Engineer: The starting design is an antibody Fv against the prophage CP4-57 regulatory protein AlpA of Caballeronia arationis.

Target: MSEQIEAKRGPGRPRNIQEPDLPAEAVKPLRVININGIASKIGRSRTTARRLANSDPDFPTSFKLVGNEAWLEEDFDAYLRMKARRAQEAKRAKREGADDAA

Starting design: VH: EVKLDETGGGLVQPGRPMKLSCVASGFFFNFHIMNWVRQSPEKGLEWVAQIQTKSMGGETYYSDSVKGRFTISRDDSKSSVYLQMNNLRAEDMGIYYCTSQNNGRFYWGQGTLVTVSA VL: DVVMTQTPLSLPVSLGDQASISCRSSQSLLLNDGINFLHWYLQKPGQSPKLLIYKGDERASGVPDRFSGSGSGTDFTLKISRVEAEDLGVYFCSQDYQLPITFGGGTKLEIK

Predicted complex (target, then binder):
């Protein structure tokens, strides 16, 4: 894979170019998610999801897609795993600190 | 707390190169679009270059005034962004800010001064 | 390029006054989903710009509620309900709707 032909899509219309030559089983669809999809995945309101996206500097950055705000779903899933991991480490550190104090 | 720390500015003769660096902390660098923005009394705030997140392809973009002379790059493992400036001109003088951009939020460093003088 | 026009260029006030700053873009900054790609910054003397308001009307963390943003599309307003000494400096609007990112020329808020 090079990036050669990768000059893909800039703003506006894509050029008429041949698609990259990828192995069949390696062709995975990119998935995008909007704010409603984010809300659904975390089980909260659209307003809560937007507040999270706007307030957390660790949140994945958005991009414009057909006039709407979107995110790569892979990035959002990685964000969720990162948050879960950090929460588990915080609980572990608190228990170890309490045990040491005893 | 978000911090951006630019280094590498100084005095340089016209036609010579200079490289700026910016180290970030307090946020997950990989999810931030990085920019360089400069400020001069004559032109005010002027966007110079942008590099997209790696997950989005890492594409680079430049203002017309620097295209072909400047190169932006990032190293996510060091939470760093760089600006290689070649063939510097008097009109490139100014304070250069590193900015990180995430969902409409922009964070700015303190800036590094670039002076171009014979 | 999207041209950002700020008015006034200078805004002299007394402490405690209300202040209003206008920003107009040469094209709409509004996405179909209702998001405006317009942001406001304050640059105090000797400092870098600091984010005040993003996406037209959202206050950044730590920004007092006397700052408010309004407007949509091409016309945006920043209001300060009661100016304090710490509010003095130069205010900029900017857009990141499209590249190049562009900035207004600034509005200097200063004491009469």
């Amino acid at each position: 894979m090079s990036e050669q032909i990768e000059a893909k899509r800039g703003p506006g219309r894509p050029r008429n170019i041949q698609e990259p030559d990828l192995p069949a089983e390696a062709v995975k669809p990119l998935r995008v998610i909007n704010i409603n999809g984010i809300a659904s995945k975390i089980g909260r309101s659209r307003t809560t999801a937007r507040r999270l996206a706007n307030s957390d500097p660790d949140f994945p950055t958005s991009f414009k897609l057909v006039g709407n705000e979107a995110w790569l779903e892979e990035d959002f899933d990685a964000y969720l795993r990162m948050k879960a991991r950090r929460a588990q480490e915080a609980k572990r550190a608190k228990r170890e600190g309490a045990d040491d104090a005893a | 707390e978000v911090k951006l720390d630019e280094t590498g500015g100084g005095l340089v003769q016209p036609g010579r190169p200079m490289k700026l660096s910016c180290v970030a902390s307090g946020f997950f660098f990989n999810f931030h679009i990085m920019n360089w923005v400069r400020q001069s009394p004559e032109k005010g705030l002027e966007w110079v270059a942008q590099i997209q997140t790696k997950s989005m392809g890492g594409e680079t973009y430049y203002s017309d005034s620097v295209k072909g002379r400047f190169t932006i790059s990032r190293d996510d493992s060091k939470s760093s962004v760089y600006l290689q400036m070649n063939n510097l001109r008097a009109e490139d003088m100014g304070i250069y800010y590193c900015t990180s951009q995430n969902n409409g939020r922009f964070y700015w460093g303190q800036g590094t001064l670039v002076t171009v003088s014979a | 390029d999207v041209v950002m026009t700020q008015t006034p260029l200078s805004l002299p006030v007394s402490l405690g006054d209300q202040a209003s700053i206008s920003c107009r873009s040469s094209q709409s900054l509004l996405l179909n989903d209702g998001i405006n790609f317009l942001h406001w910054y304050l640059q105090k003397p000797g400092q870098s710009p600091k984010l005040l308001i993003y996406k037209g009307d959202e206050r950044a963390s730590g920004v007092p509620d006397r700052f408010s943003g309004s407007g949509s599309g091409t016309d945006f307003t920043l209001k300060i309900s009661r100016v304090e000494a710490e509010d003095l400096g130069v205010y900029f609007c900017s857009q990141d709707y499209q590249l190049p990112i562009t900035f207004g020329g600034g509005t200097k808020l200063e004491i009469k």

How does it sit?

Analyst: Heavy-chain CDR-H1 and CDR-H3 cover the target's P57 to S62 loop. Heavy-chain F31 lies against target F59, P60, D75 and Y79, and heavy-chain N102 and N103 hydrogen-bond to the loop's backbone. Light-chain CDR-L1 meets the target from K64 to E69. Numbering is sequential along each chain. Structures and outcomes alike come from a prediction model, with nothing measured in a lab.

Engineer: What does heavy-chain F31I with light-chain N32F do?

Analyst: It is computed to be strongly unfavorable. The original residues touch target F59 and G67, respectively, but the mutant cannot be placed reliably, so its contacts offer no explanation.

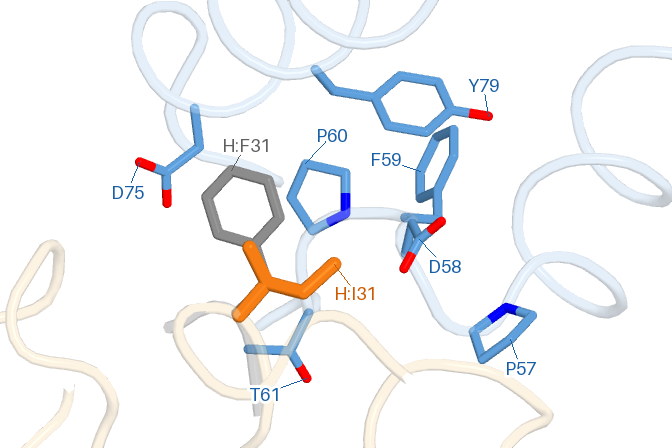
Heavy-chain F31I is overlaid on the baseline pose near target F59 and Y79, with the old side chain gray, the new orange and the target's residues blue. In every panel, a dashed line is a polar contact in that particular model; only those that persist from model to model count as bonds in the text.

Engineer: And heavy-chain H32R/Y107K with light-chain Y54R?

Analyst: That is computed to be strongly unfavorable. The arginines preserve the backbone bonds to target P57 and N54, but heavy-chain F31 leaves target F59 and heavy-chain N103 loses target W71. The cost may be indirect.

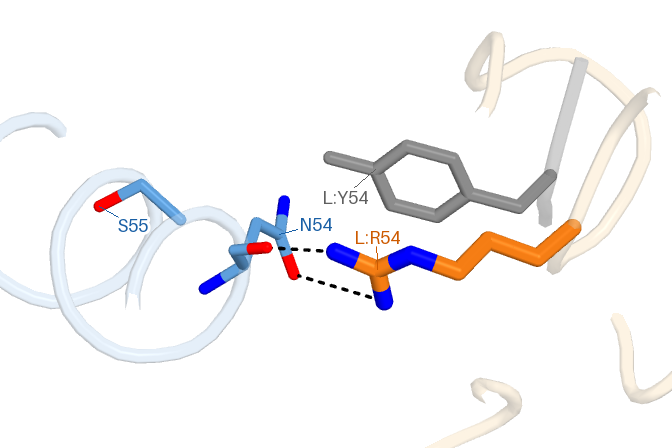
Light-chain Y54R is shown beside target N54 and S55.

Engineer: What about light-chain N32T/Y54H?

Analyst: It is computed to be about neutral, so the baseline stays. Threonine still bonds to target G67, and histidine still rests on target N54, though without tyrosine's hydrogen bond.

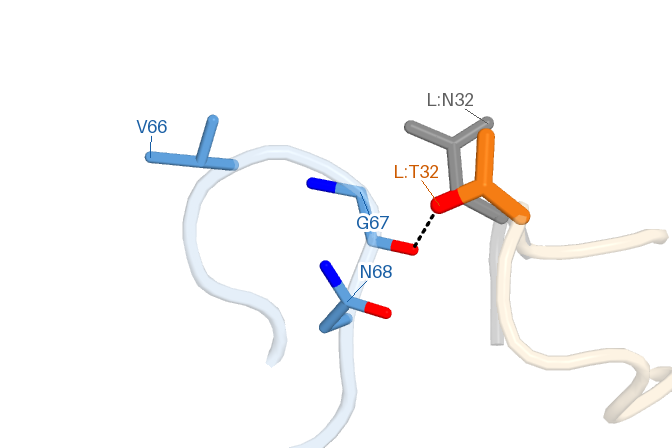
Light-chain N32T is shown with target V66, G67 and N68.

Engineer: Heavy-chain F31Y/Q101L?

Analyst: The pair is computed to be highly unfavorable. Tyrosine keeps target P60 and reaches A78, but gives up F59, D75 and Y79. Its hydroxyl may fit poorly in this largely nonpolar pocket, although the leucine could contribute too.

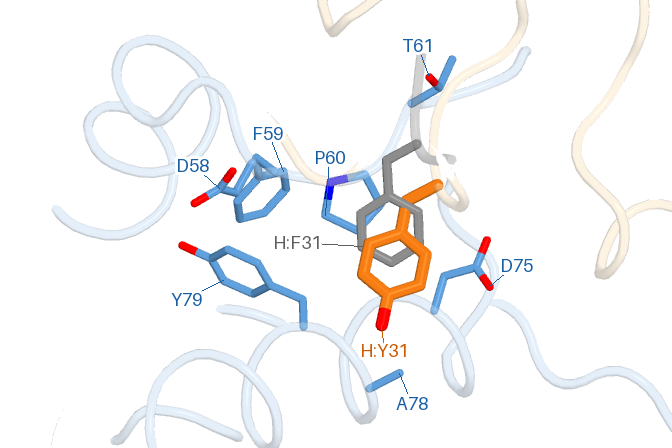
Heavy-chain F31Y is shown among target P60, A78 and Y79.

Engineer: How does light-chain L31I/F37W fare?

Analyst: It is computed to be favorable and becomes the baseline. Isoleucine keeps leucine's contacts, while tryptophan spans target K64 and E69, where phenylalanine reaches only K64. The broader ring plausibly covers more of those side chains' carbon stems, but neither substitution is tested alone.

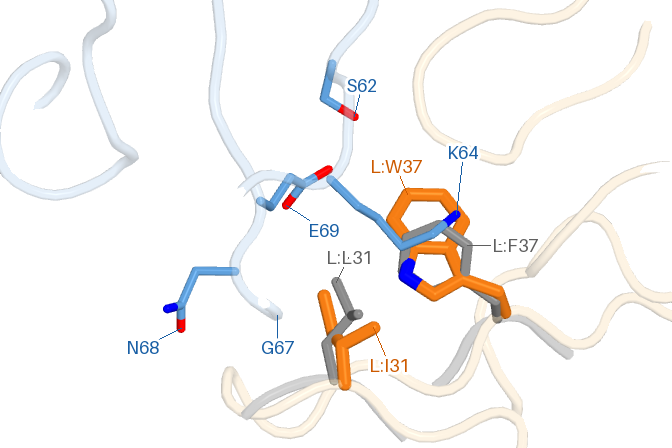
Light-chain L31I/F37W is shown against target K64, G67 and E69.

Engineer: And heavy-chain F31I/Y107M?

Analyst: This is computed to be unfavorable. Isoleucine holds target P60, D75 and Y79 but misses F59, suggesting that it lacks the ring's reach. Methionine, like the tyrosine it replaces, only grazes target P57.

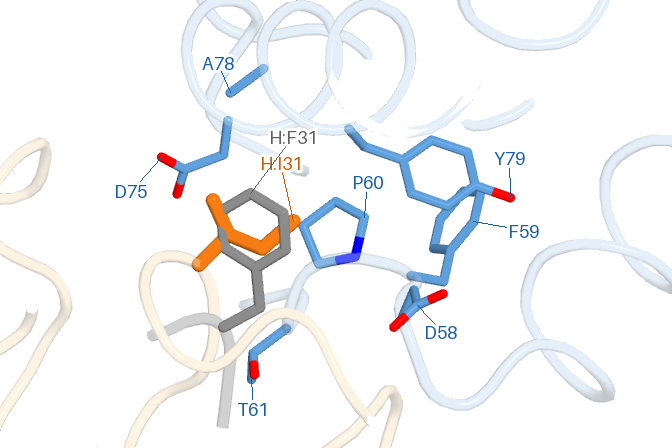
Heavy-chain F31I is shown among target F59, P60 and Y79.

Engineer: What about heavy-chain F28V/F31M/N102F?

Analyst: It is computed to be strongly unfavorable, with no dependable pose. It removes the rings lying against target M82 and Y79 and the amide bonded to target F59; any of these losses could matter.

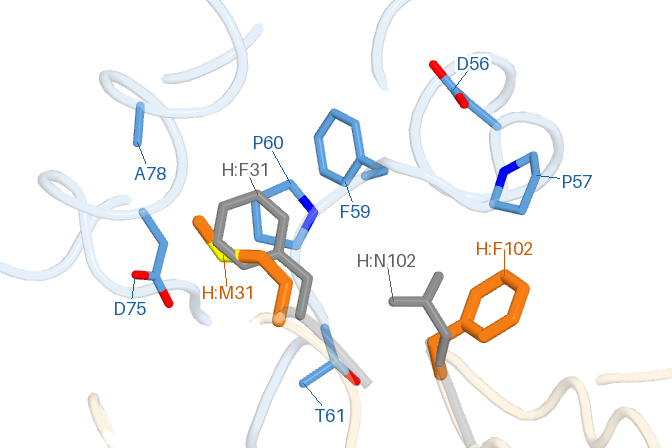
Heavy-chain F31M/N102F is overlaid on the baseline pose near target F59 and T61.

Engineer: Heavy-chain R105S/Y107N with light-chain D33E?

Analyst: The combination is computed to be favorable and carries forward as the baseline. Serine rests on target P57 where arginine engages target N54, and the new asparagine makes no lasting contact. Heavy-chain N102 gains bonds to the backbone of target D56 and P57, perhaps because a smaller neighbor lets it settle. The longer glutamate adds packing against target E69. The credit cannot be divided.

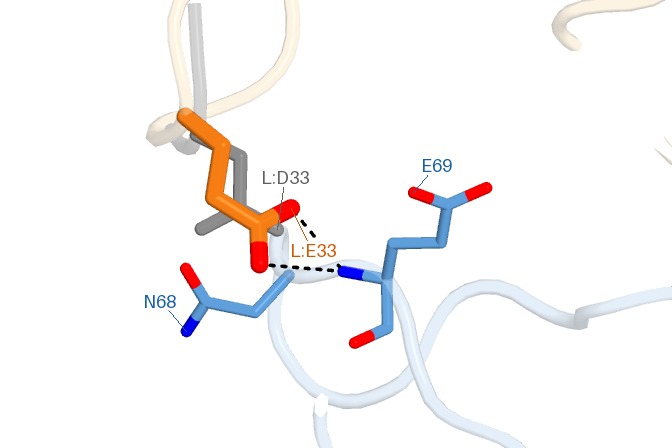
Light-chain D33E is shown beside target N68 and E69.

Engineer: What follows from heavy-chain F28P/I33L with light-chain I31L?

Analyst: The effect is computed to be highly unfavorable. Proline, having no backbone NH, loses the bond to target D58. Heavy-chain F27 also leaves target P57, and heavy-chain F31 leaves target F59 and D75, suggesting a distorted CDR-H1.

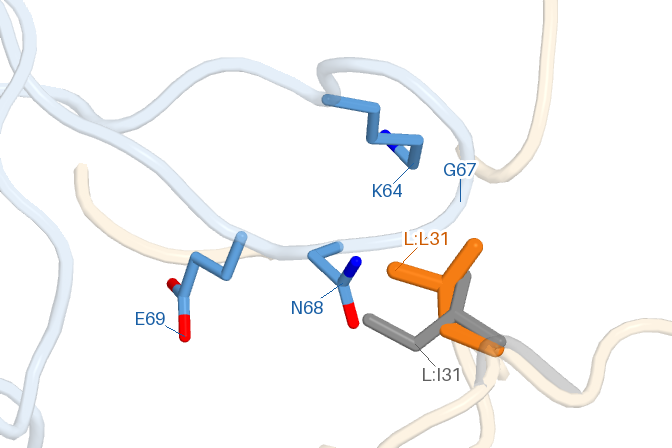
Light-chain I31L is shown near target K64 and G67.

Engineer: And heavy-chain S55E/N103R?

Analyst: That is computed to be strongly unfavorable, and the pose moves. Arginine forfeits asparagine's bonds to target A53, P60 and S62. Glutamate loses serine's bond to target D75 and approaches target E74, which probably repels it.

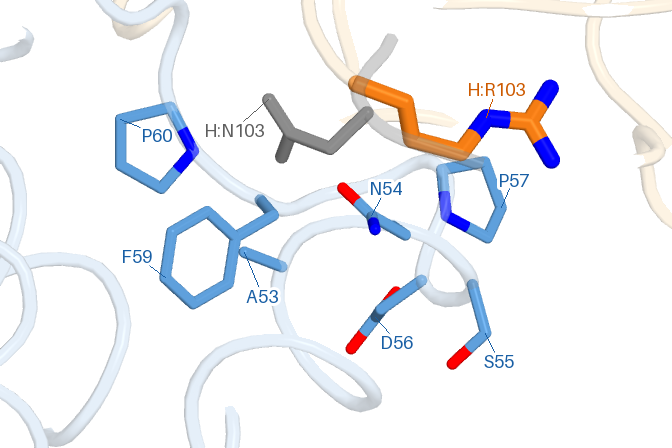
Heavy-chain N103R is shown near target A53, N54 and P60.

Engineer: Heavy-chain F31D with light-chain I31V?

Analyst: This mutant is computed to be highly unfavorable, and no trustworthy pose emerges. Burying a charge where phenylalanine meets target F59 and Y79 is a plausible cause.

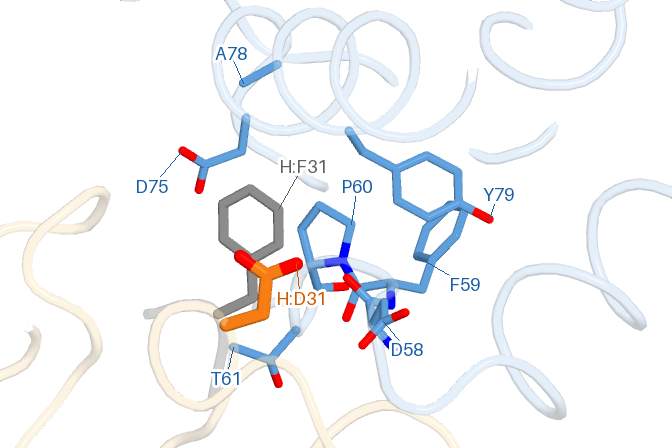
Heavy-chain F31D is overlaid on the baseline pose near target F59, D75 and Y79.

Engineer: How about heavy-chain S105R with light-chain I31F/W37Y?

Analyst: It is computed to be strongly unfavorable. Both new rings still touch target K64. The restored arginine bonds to target A53, N54 and D56, but heavy-chain N102 loses target D56 and P57, consistent with arginine crowding it out.

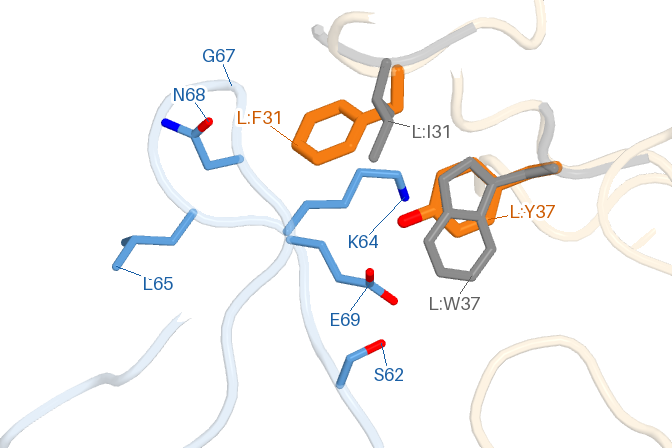
Light-chain I31F/W37Y is shown against target K64, G67 and N68.

Engineer: Heavy-chain N103R/S105A with light-chain Y97F?

Analyst: Together they are computed to be highly unfavorable. Arginine gains a salt bridge to target E69 but abandons the loop's backbone, apparently a poor trade. Alanine also loses target P57, and phenylalanine no longer packs against target K64.

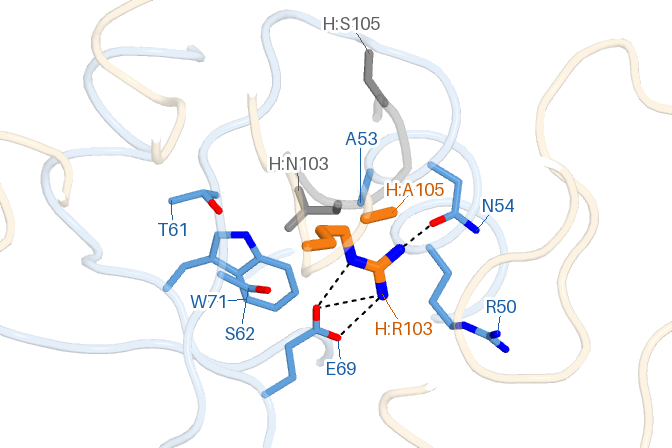
Heavy-chain N103R/S105A is shown with target N54, E69 and W71.

Engineer: And heavy-chain F31I/N103W with light-chain K55G?

Analyst: This is computed to be strongly unfavorable, without a reliable placement. The ring against target F59, the amide bonded to target S62 and the lysine paired with target E69 all go at once, so the cause is unresolved.

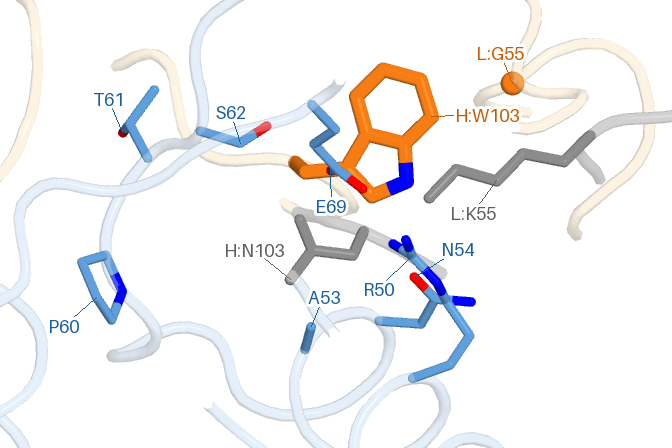
Heavy-chain N103W and light-chain K55G are shown near target S62 and E69.

Engineer: What does heavy-chain S105E with light-chain I35T do?

Analyst: It is computed to be highly unfavorable. Glutamate keeps serine's contact with target P57, and threonine loses only glancing ones. Light-chain K55 nears the similarly charged target R50, but the contacts hardly explain so large a drop.

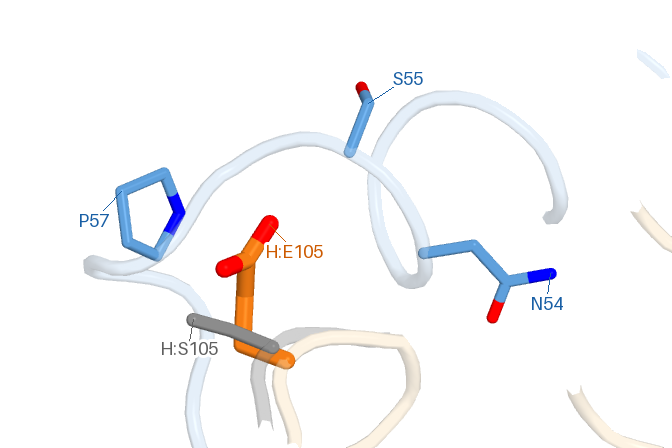
Heavy-chain S105E is shown beside target N54, S55 and P57.

Engineer: Heavy-chain H32Y with light-chain N32T?

Analyst: The pair is computed to be strongly unfavorable. Tyrosine keeps histidine's bond to target P57 and presses against it, while heavy-chain N102 loses target D56 and P57. Threonine retains only its main-chain bond to target G67. Since it also appears in the neutral mutant, suspicion leans toward tyrosine's bulk, though the baselines differ.

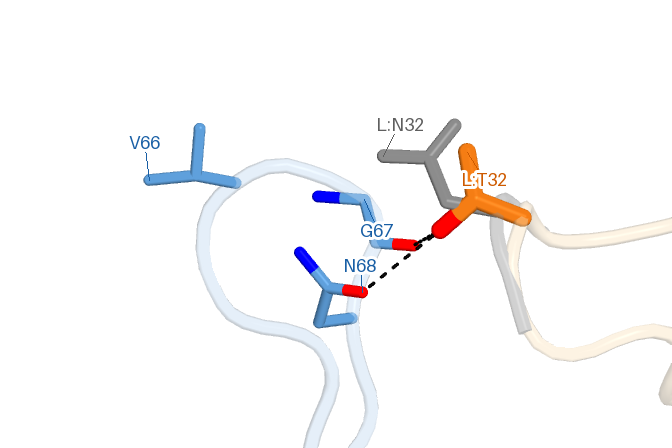
Light-chain N32T is shown beside target G67 and N68.

Engineer: And heavy-chain F31N/N103Y with light-chain D96L?

Analyst: That is computed to be highly unfavorable. Asparagine misses target F59 and Y79. Tyrosine reaches target R50, E69 and W71, but both it and heavy-chain N102 lack the baseline's bonds to the loop's backbone. Leucine, like the aspartate it replaces, has no lasting contact.

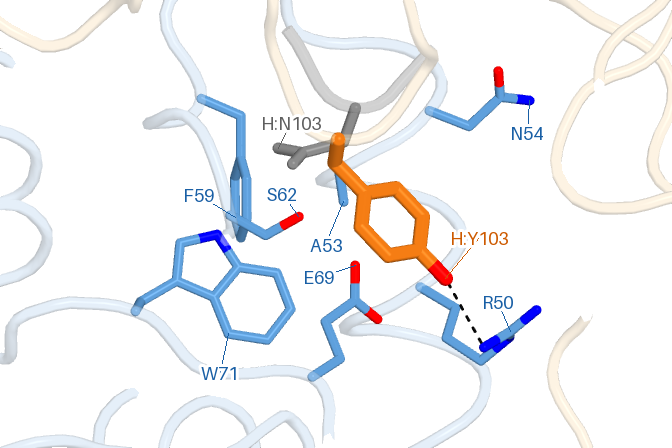
Heavy-chain N103Y is shown among target R50, E69 and W71.

Engineer: Which design comes out best?

Analyst: The one with heavy-chain R105S/Y107N and light-chain L31I/D33E/F37W, predicted to improve on the start and modelled with a confident interface.

Final design: VH: EVKLDETGGGLVQPGRPMKLSCVASGFFFNFHIMNWVRQSPEKGLEWVAQIQTKSMGGETYYSDSVKGRFTISRDDSKSSVYLQMNNLRAEDMGIYYCTSQNNGSFNWGQGTLVTVSA VL: DVVMTQTPLSLPVSLGDQASISCRSSQSLLINEGINWLHWYLQKPGQSPKLLIYKGDERASGVPDRFSGSGSGTDFTLKISRVEAEDLGVYFCSQDYQLPITFGGGTKLEIK

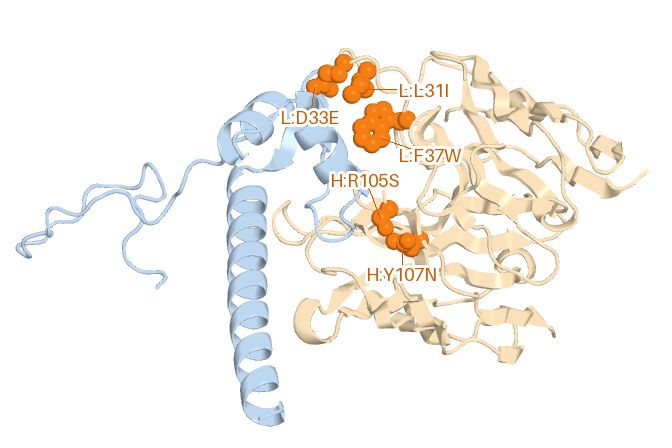
The final complex shows the target in pale blue and the binder in pale orange, with side chains that differ from the start as orange spheres.

Engineer: So what does this target want from a binder?

Analyst: The predictions favor phenylalanine at heavy-chain 31, between target F59, P60 and Y79, and short amides at heavy-chain 102 and 103 to bond with the loop's backbone. Around them, they favor keeping heavy-chain F28, H32 and S55, with a small serine at heavy-chain 105. On the other side, they favor nonpolar light-chain I31 and W37 against target K64, with light-chain E33 and K55 meeting target E69.

They disfavor replacing heavy-chain F31, even with tyrosine, adding bulk at heavy-chain 32, 102 or 103, and placing charge at heavy-chain 55 or 105. Every mutant combines substitutions, so these preferences for single positions remain inferences.